# Reshaping a nanobody against a bacterial phasin domain protein

The starting design is a 116-residue nanobody that rests its CDR2 and CDR3 loops against the helices of its target, a bacterial phasin domain-containing protein. All structures and binding effects here come from computation, not laboratory measurement.

Target sequence: MKDWTSSRERYLREPVSNRLGELAANLARIKSFSRNDLNCDAVASLIEESKFFIEWTAMDAGIDRAAELVEMQVQLARWQLSWKSISADYSQRMKVAEQAKAWSDIVLEMSGLLSEPVPRHSRG

Starting nanobody: QLQLVESGGGLVQAGGSMRLSCAASGTLDIGTMGWHRQAPGKQRELVAKIYSRYPTYDDSVKGRFTISRDNTKNTVYLQMNSLKVEDTAVYYCAADPFFDLSETYWGQGTQVTVSS

Here is the predicted structure of the unmutated complex.
Amino acid sequence: MKDWTSSRERYLREPVSNRLGELAANLARIKSFSRNDLNCDAVASLIEESKFFIEWTAMDAGIDRAAELVEMQVQLARWQLSWKSISADYSQRMKVAEQAKAWSDIVLEMSGLLSEPVPRHSRG
Amino acid sequence: QLQLVESGGGLVQAGGSMRLSCAASGTLDIGTMGWHRQAPGKQRELVAKIYSRYPTYDDSVKGRFTISRDNTKNTVYLQMNSLKVEDTAVYYCAADPFFDLSETYWGQGTQVTVSS
């Protein structure tokens, strides 16, 4: 059984932009791995990890972004509860993949990592 | 438990503009809404979809069509500019409920005819 304590500590040391980038990457992996039903266990792990990433970051993202992230978190939880049946049904699995891709793009936009920054001194 | 009602179709000259509307009613929370079209003898194809404030477009309509959504009214709009004869089709509104992966809901369709 995975202990999330060490993962949480490492994740929280990152700026919010990087934390959102990691969440976006996980959502993209959910999309990619959901195309193959042999990845059922891997996708279940990514869903669980994505729920934790949202839990650990939502309060630091500002109220509007937090509301969108929590809505995603609720859906991820519902997927987790029914994942065996969802992953076995091609049509439902493809809907998960499509939704995860959309969420990945949204979260990446939230992160600001795709924006071309104005050069300035950075803070650590 | 979701009803979709399209409006706004009709006949328009090539180069013209038209706006489609689709109002959703029912008890389901709606995640993604969008528009598909079906030309005579062709399969139904995605035109545009929107999740929250985030639109996605088929390449054939980028720059000409704009999808938007009024979440307070559960209504999606498709603004179609620079219309071409190739855009002639029946346009169908589609909605995916947020928590129900087993169903996509469809409207009745509205005819758009672009005359040369």

Numbering is sequential along each chain, with no antibody scheme. In CDR2, Tyr51 lies against target Gln99, Trp103 and Ile106, while Lys49 and Arg53 form salt bridges to target Glu98 and Glu68, respectively. In CDR3, Phe99 meets target Val74 and Arg78, and Asp96, Leu101, Glu103 and Thr104 gather around target Lys95.

Each trial mutates the parent, meaning the best nanobody so far.

## Trial 1: Y51F+F98L

Is the Y51F+F98L variant going to bind the target worse? Prediction: no, better.

Without its hydroxyl, binder residue 51 gives up a hydrogen bond to target Trp103, but its ring packs against target Gln99, Ala102 and Trp103. Binder Leu98 keeps the backbone hydrogen bond to target Gln75. The nanobody shifts, gaining a hydrogen bond from its Thr32 to target Glu98 and losing one from its Tyr54 to target Glu68. Neither mutation can take sole credit, and both carry forward.

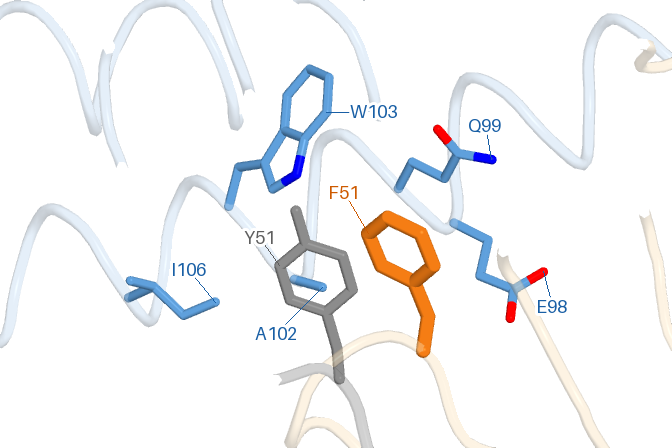
Y51F near target Gln99, Ala102 and Trp103, with the old side chain gray, the new one orange and target residues blue. In every panel, a dashed line is a polar contact in that particular model; some don't hold up in repeat predictions, and the text doesn't count them.

## Trial 2: Y54L+S102F

Does Y54L+S102F strengthen binding? Prediction: no, binding gets much weaker.

The parent's Tyr54 lies across target Lys101, Ala102 and Asp105, while its Ser102 only grazes the target. The variant cannot be placed reliably, perhaps because it loses one ring or cannot accommodate the other.

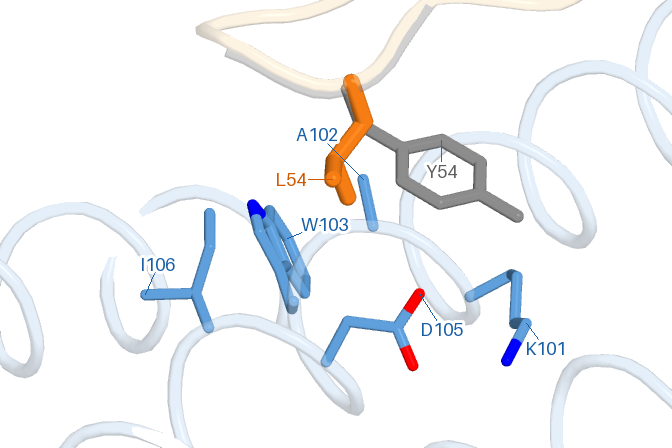
Y54L overlaid on the parent's pose, near target Lys101, Ala102 and Asp105.

## Trial 3: R53T+D96S

Would R53T+D96S hurt the binder's grip? Prediction: yes, severely.

In the parent, Arg53 pairs with target Glu68 and Glu109, and Asp96 with target Lys95. Short neutral side chains cannot make these salt bridges, which may be why no convincing complex emerges.

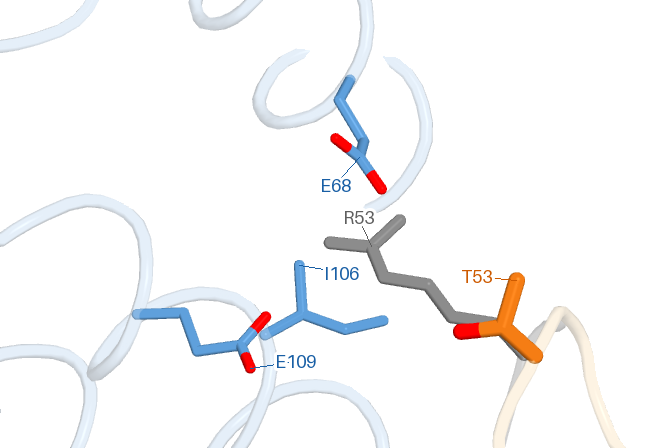
R53T overlaid on the parent's pose, near target Glu68, Ile106 and Glu109.

## Trial 4: R53L+F99L

Is binding lower or higher after R53L+F99L? Prediction: far lower.

The binder again loses the charge of Arg53, this time along with the ring that covers target Val74, Gln75 and Arg78. Its position becomes uncertain, and either loss could be responsible.

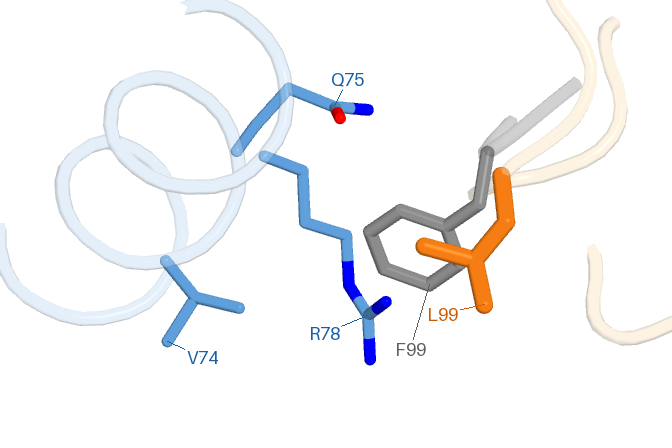
F99L beside target Val74, Gln75 and Arg78.

## Trial 5: F51Q+E103Q

Following F51Q+E103Q, how does the binder compare with the parent? Prediction: it binds far worse.

Binder Gln51 packs only against target Ala102, where the ring also reached Gln99 and Trp103. Binder residue 103 loses its backbone hydrogen bond to target Lys95, and binder Thr32 and Lys49 release target Glu98. A flexible amide seems a poor substitute for the ring, though the pair does not isolate it.

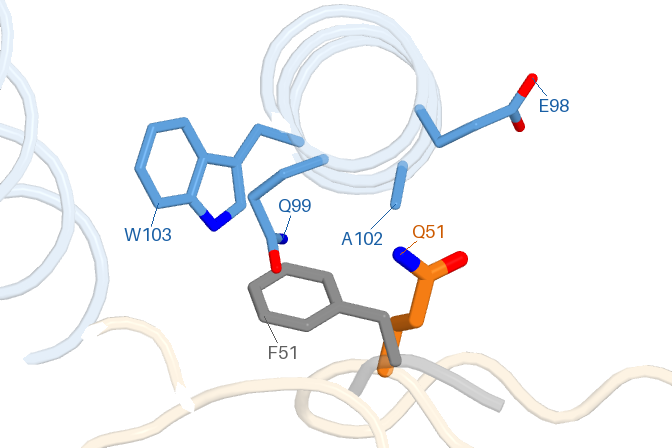
F51Q beside target Glu98, Gln99, Ala102 and Trp103.

## Trial 6: F99L+L101M

Would F99L+L101M be worth keeping? Prediction: no, binding declines sharply.

The parent's Leu101 nestles among target Ile86, Gln92 and Lys95, and its Phe99 leans on target Val74 and Arg78. Both replacements are hydrophobic, yet the variant has no dependable pose, suggesting that shape matters too.

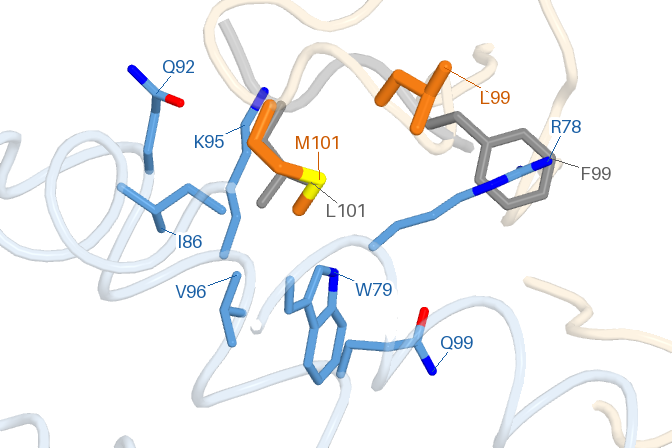
L101M and F99L among target Arg78, Ile86, Gln92 and Lys95.

## Trial 7: F51L+S52T

Is the F51L+S52T variant going to bind worse? Prediction: yes, much worse.

The nanobody moves. Its Leu51 leaves the ring's old patch for target Glu68 and Met72, and its Thr52 hydrogen-bonds to that same glutamate, where serine only brushed target Ile106. The new contacts apparently cannot repay the loss of that patch and of the links to target Glu98.

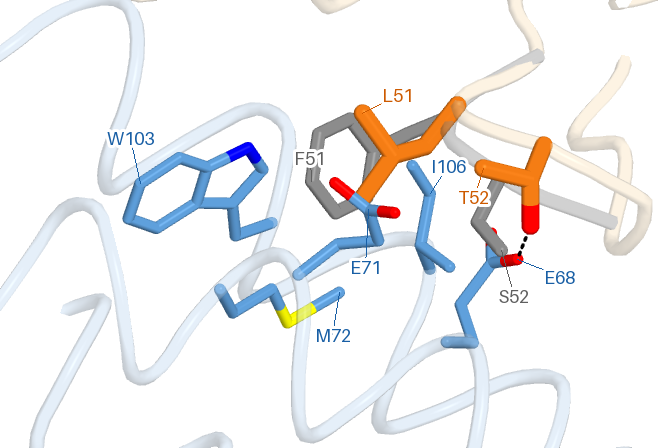
F51L and S52T near target Glu68 and Met72, with the parent overlaid on the new pose.

## Trial 8: Y54F+T104Q

Does Y54F+T104Q strengthen binding? Prediction: no, it weakens binding greatly.

Binder residue 54, which lies over target Ala102 and Asp105, loses only a hydroxyl. Binder Thr104, a hydrogen-bond partner of target Lys95, becomes a longer amide. No reliable structure results, so contacts cannot separate the two effects.

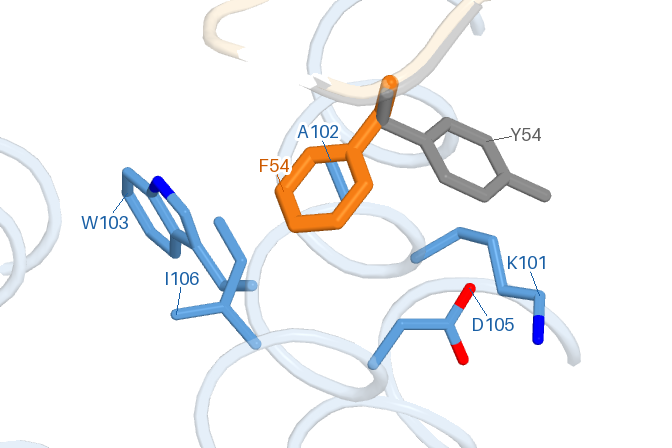
Y54F overlaid on the parent's pose, near target Lys101, Ala102 and Asp105.

## Trial 9: F51L+L101D

Would F51L+L101D hurt the binder's grip? Prediction: yes, badly.

The binder loses its ring beside target Trp103 and gains a charge where leucine touched target Ile86. Burying a carboxylate is generally costly, which could help explain why the variant finds no clear position.

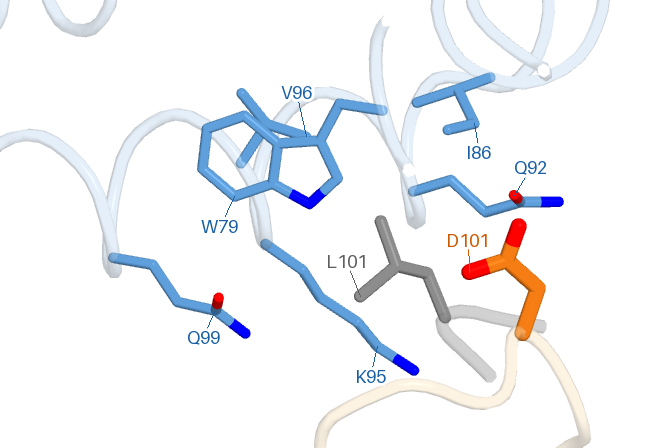
L101D overlaid on the parent's pose, near target Ile86, Gln92 and Lys95.

## Trial 10: T32K+Y54W

Is binding lower or higher after T32K+Y54W? Prediction: much lower.

The parent's Thr32 hydrogen-bonds to target Glu98, so lysine offers a complementary charge, but no trustworthy pose appears. Lysine may be too long, or tryptophan too bulky for the tyrosine's place over target Ala102.

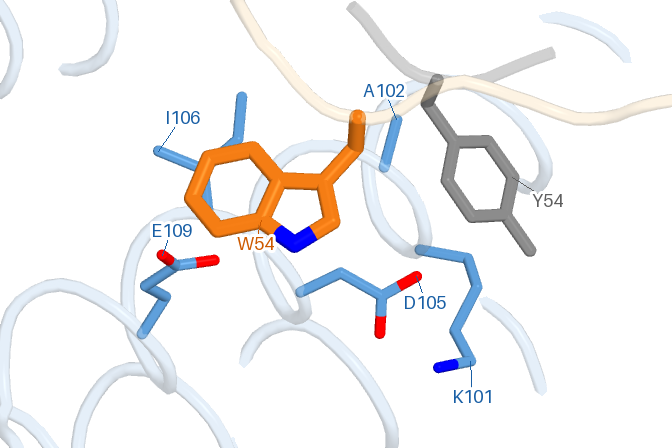
Y54W beside target Ala102, Asp105 and Ile106.

## Trial 11: F99Y+E103K

Following F99Y+E103K, how does the binder compare with the parent? Prediction: it binds better.

Binder Tyr99 preserves the ring's packing against target Val74, Gln75 and Arg78, and binder Lys103 retains the backbone hydrogen bond to target Lys95. These unchanged contacts do not explain the gain. Both mutations join the parent.

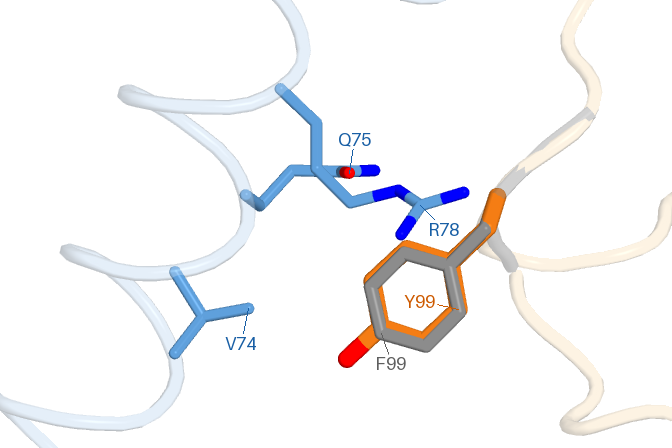
F99Y beside target Val74, Gln75 and Arg78.

## Trial 12: T32F+L98D

Would T32F+L98D be worth keeping? Prediction: no, binding falls steeply.

Binder Phe32 reaches target Gln99, Ala102 and Trp103 but sacrifices threonine's hydrogen bond to target Glu98. Binder Asp98 keeps its backbone bond to target Gln75 while bringing a negative charge near target Glu71, a likely repulsion. The binder's Tyr99 also loses packing against target Gln75 and Arg78.

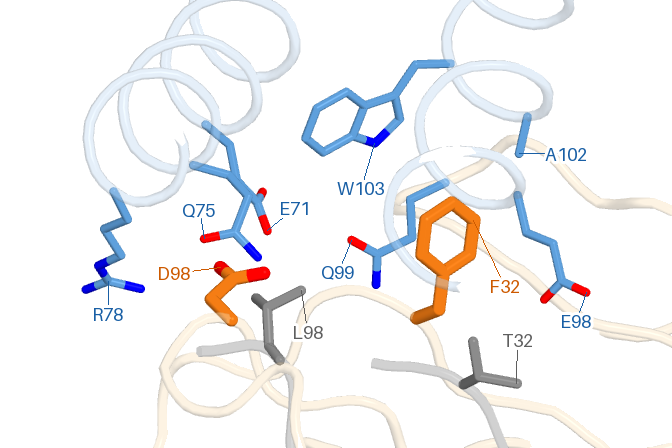
L98D and T32F among target Glu71, Gln75, Glu98 and Trp103.

## Trial 13: T32E+Y54R

Is the T32E+Y54R variant going to bind worse? Prediction: yes, far worse.

In this parent, Tyr54 covers target Ala102, Asp105 and Ile106 and hydrogen-bonds to target Glu109. Arginine removes that ring, while binder Glu32 would put an acid beside target Glu98. Either could hurt, but the variant's placement is too uncertain to tell.

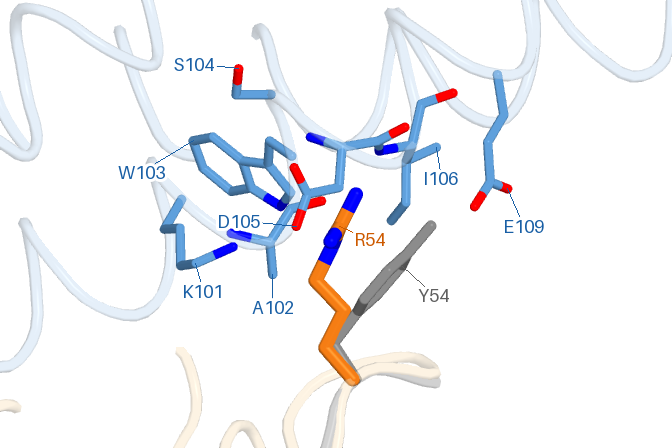
Y54R overlaid on the parent's pose, near target Asp105, Ile106 and Glu109.

## Trial 14: R53H+Y99T

Does R53H+Y99T strengthen binding? Prediction: no, binding gets far weaker.

Histidine, shorter and mostly neutral, is unlikely to sustain arginine's salt bridges to target Glu68 and Glu109. Threonine offers target Val74 and Arg78 much less surface than tyrosine. With no credible pose, both explanations remain inferences.

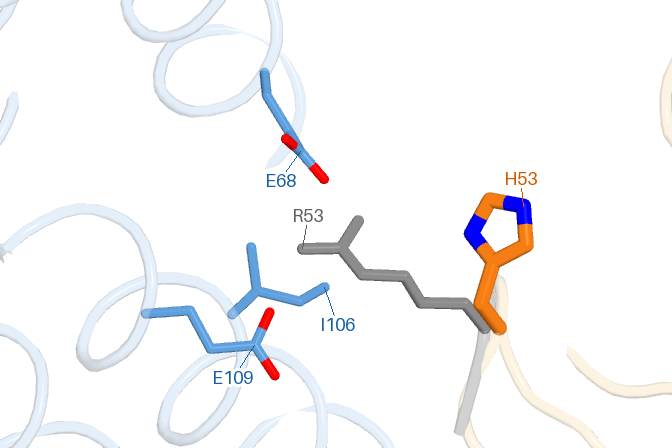
R53H overlaid on the parent's pose, near target Glu68, Ile106 and Glu109.

## Trial 15: T32N+F51Y

Would T32N+F51Y hurt the binder's grip? Prediction: yes, it would weaken binding.

Binder Tyr51 regains its hydrogen bond to target Trp103, but binder Asn32 drops threonine's hold on target Glu98 and only skims target Gln99. The restored bond seems insufficient to offset what the pair loses.

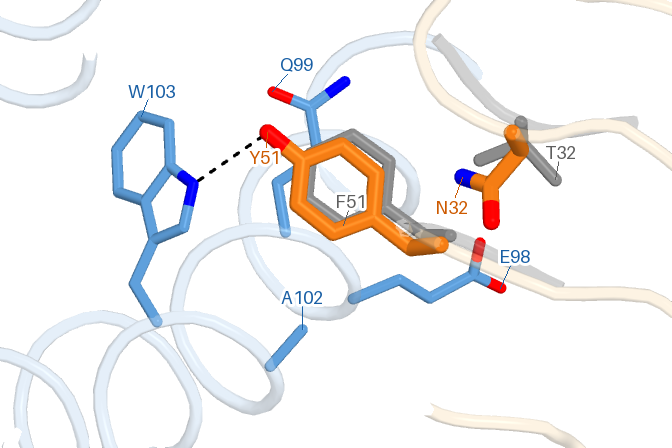
F51Y and T32N beside target Glu98, Gln99, Ala102 and Trp103.

## Trial 16: Y54F+S102G

Is binding lower or higher after Y54F+S102G? Prediction: far lower.

Binder residue 54 loses the hydroxyl that bonds to target Glu109, and the complex becomes poorly defined. The parent's Ser102 makes only glancing contact with target Gln92 and Lys95, but glycine might loosen CDR3.

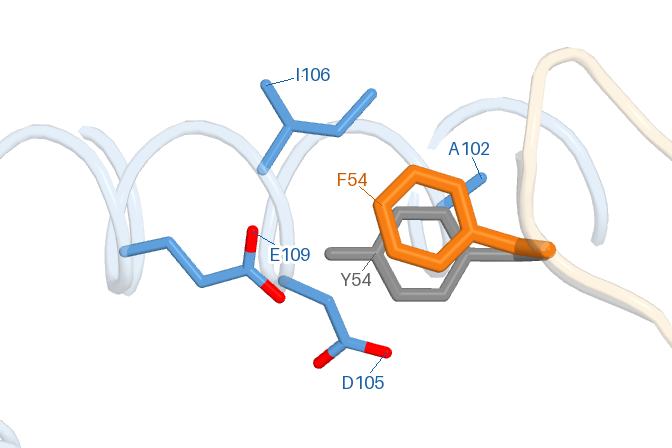
Y54F overlaid on the parent's pose, near target Ala102, Ile106 and Glu109.

## Trial 17: S52K+Y54F

Following S52K+Y54F, how does the binder compare with the parent? Prediction: it binds better.

Where serine hardly reached target Ile106, binder Lys52 packs against it and forms a salt bridge with target Glu71. Binder Phe54 loses the bond to target Glu109 but still covers target Ala102, Asp105 and Ile106. Both mutations carry forward. Y54F also appears in two failed pairs, which suggests that its partners, T104Q and S102G, contribute to those losses.

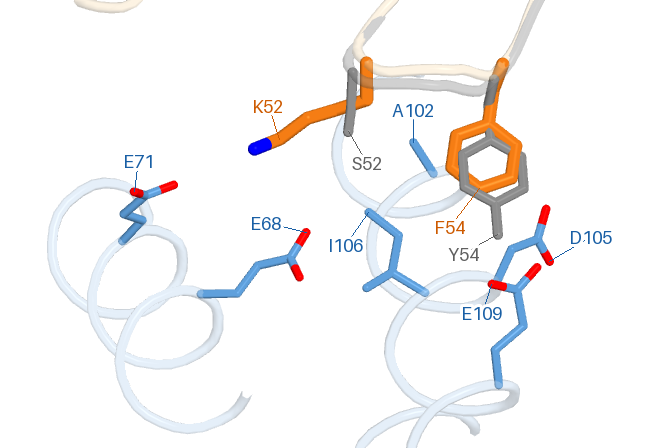
Y54F and S52K among target Glu71, Ala102, Asp105 and Ile106.

## Trial 18: T32Y+F54Y

Would T32Y+F54Y be worth keeping? Prediction: no, binding declines.

Binder Tyr32 replaces threonine's hydrogen bond to target Glu98 with one to that residue's backbone. Binder Tyr54 recovers the bond to target Glu109, but neither it nor binder Phe51 now packs against target Ala102. The added bulk may unseat both rings, and the parent stays.

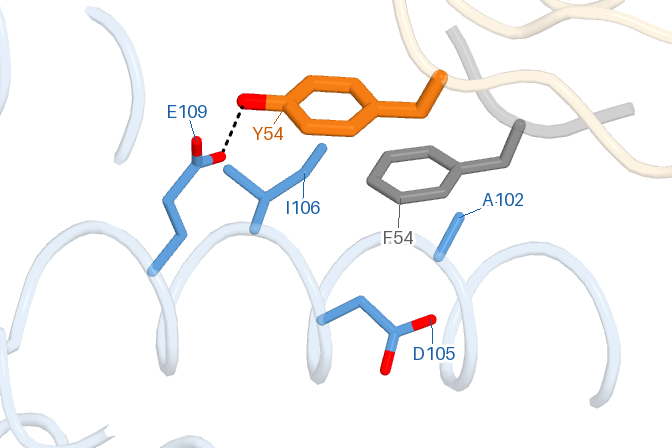
F54Y beside target Ala102, Asp105, Ile106 and Glu109.

## The final design: Y51F+S52K+Y54F+F98L+F99Y+E103K

The best design comes from trial 17 and is predicted to bind far better than the start, with a confidently modelled interface.

Final nanobody: QLQLVESGGGLVQAGGSMRLSCAASGTLDIGTMGWHRQAPGKQRELVAKIFKRFPTYDDSVKGRFTISRDNTKNTVYLQMNSLKVEDTAVYYCAADPLYDLSKTYWGQGTQVTVSS

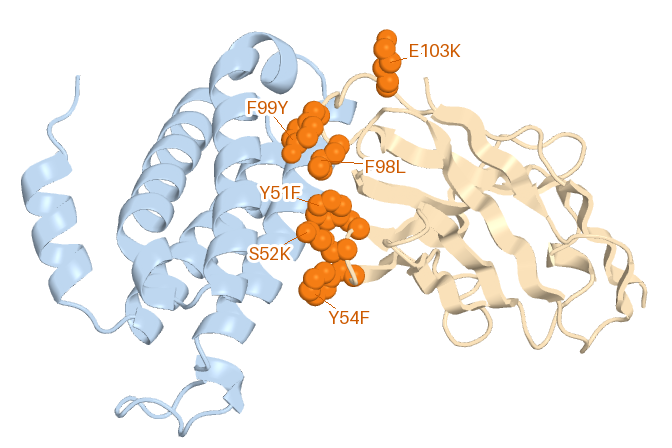
The final complex, with the target pale blue, the binder pale orange and side chains that differ from the start as orange spheres.

## What this target wants from a binder

The predictions favor aromatic rings on the helices, surrounded by complementary charges, although paired mutations make each single preference an inference. Binder Phe51 and Phe54 cover the surface around target Ala102, binder Tyr99 lies against target Gln75 and Arg78, and binder Leu101 fits beside target Ile86.

The favored CDR2 is positive, with Lys49, Lys52 and Arg53 meeting target Glu98, Glu71 and Glu109, respectively. The binder's small, polar Thr32 also holds target Glu98, and every pair that replaces it fares worse. Target Lys95 takes a salt bridge from binder Asp96 and hydrogen bonds from the CDR3 backbone.

The predictions argue against removing the binder's rings at 51, 54 or 99, neutralizing its Arg53 or Asp96, or placing acids at its positions 32, 98 or 101. They also suggest caution with binder Ser102 and Thr104, since a residue with little contact may still shape its loop.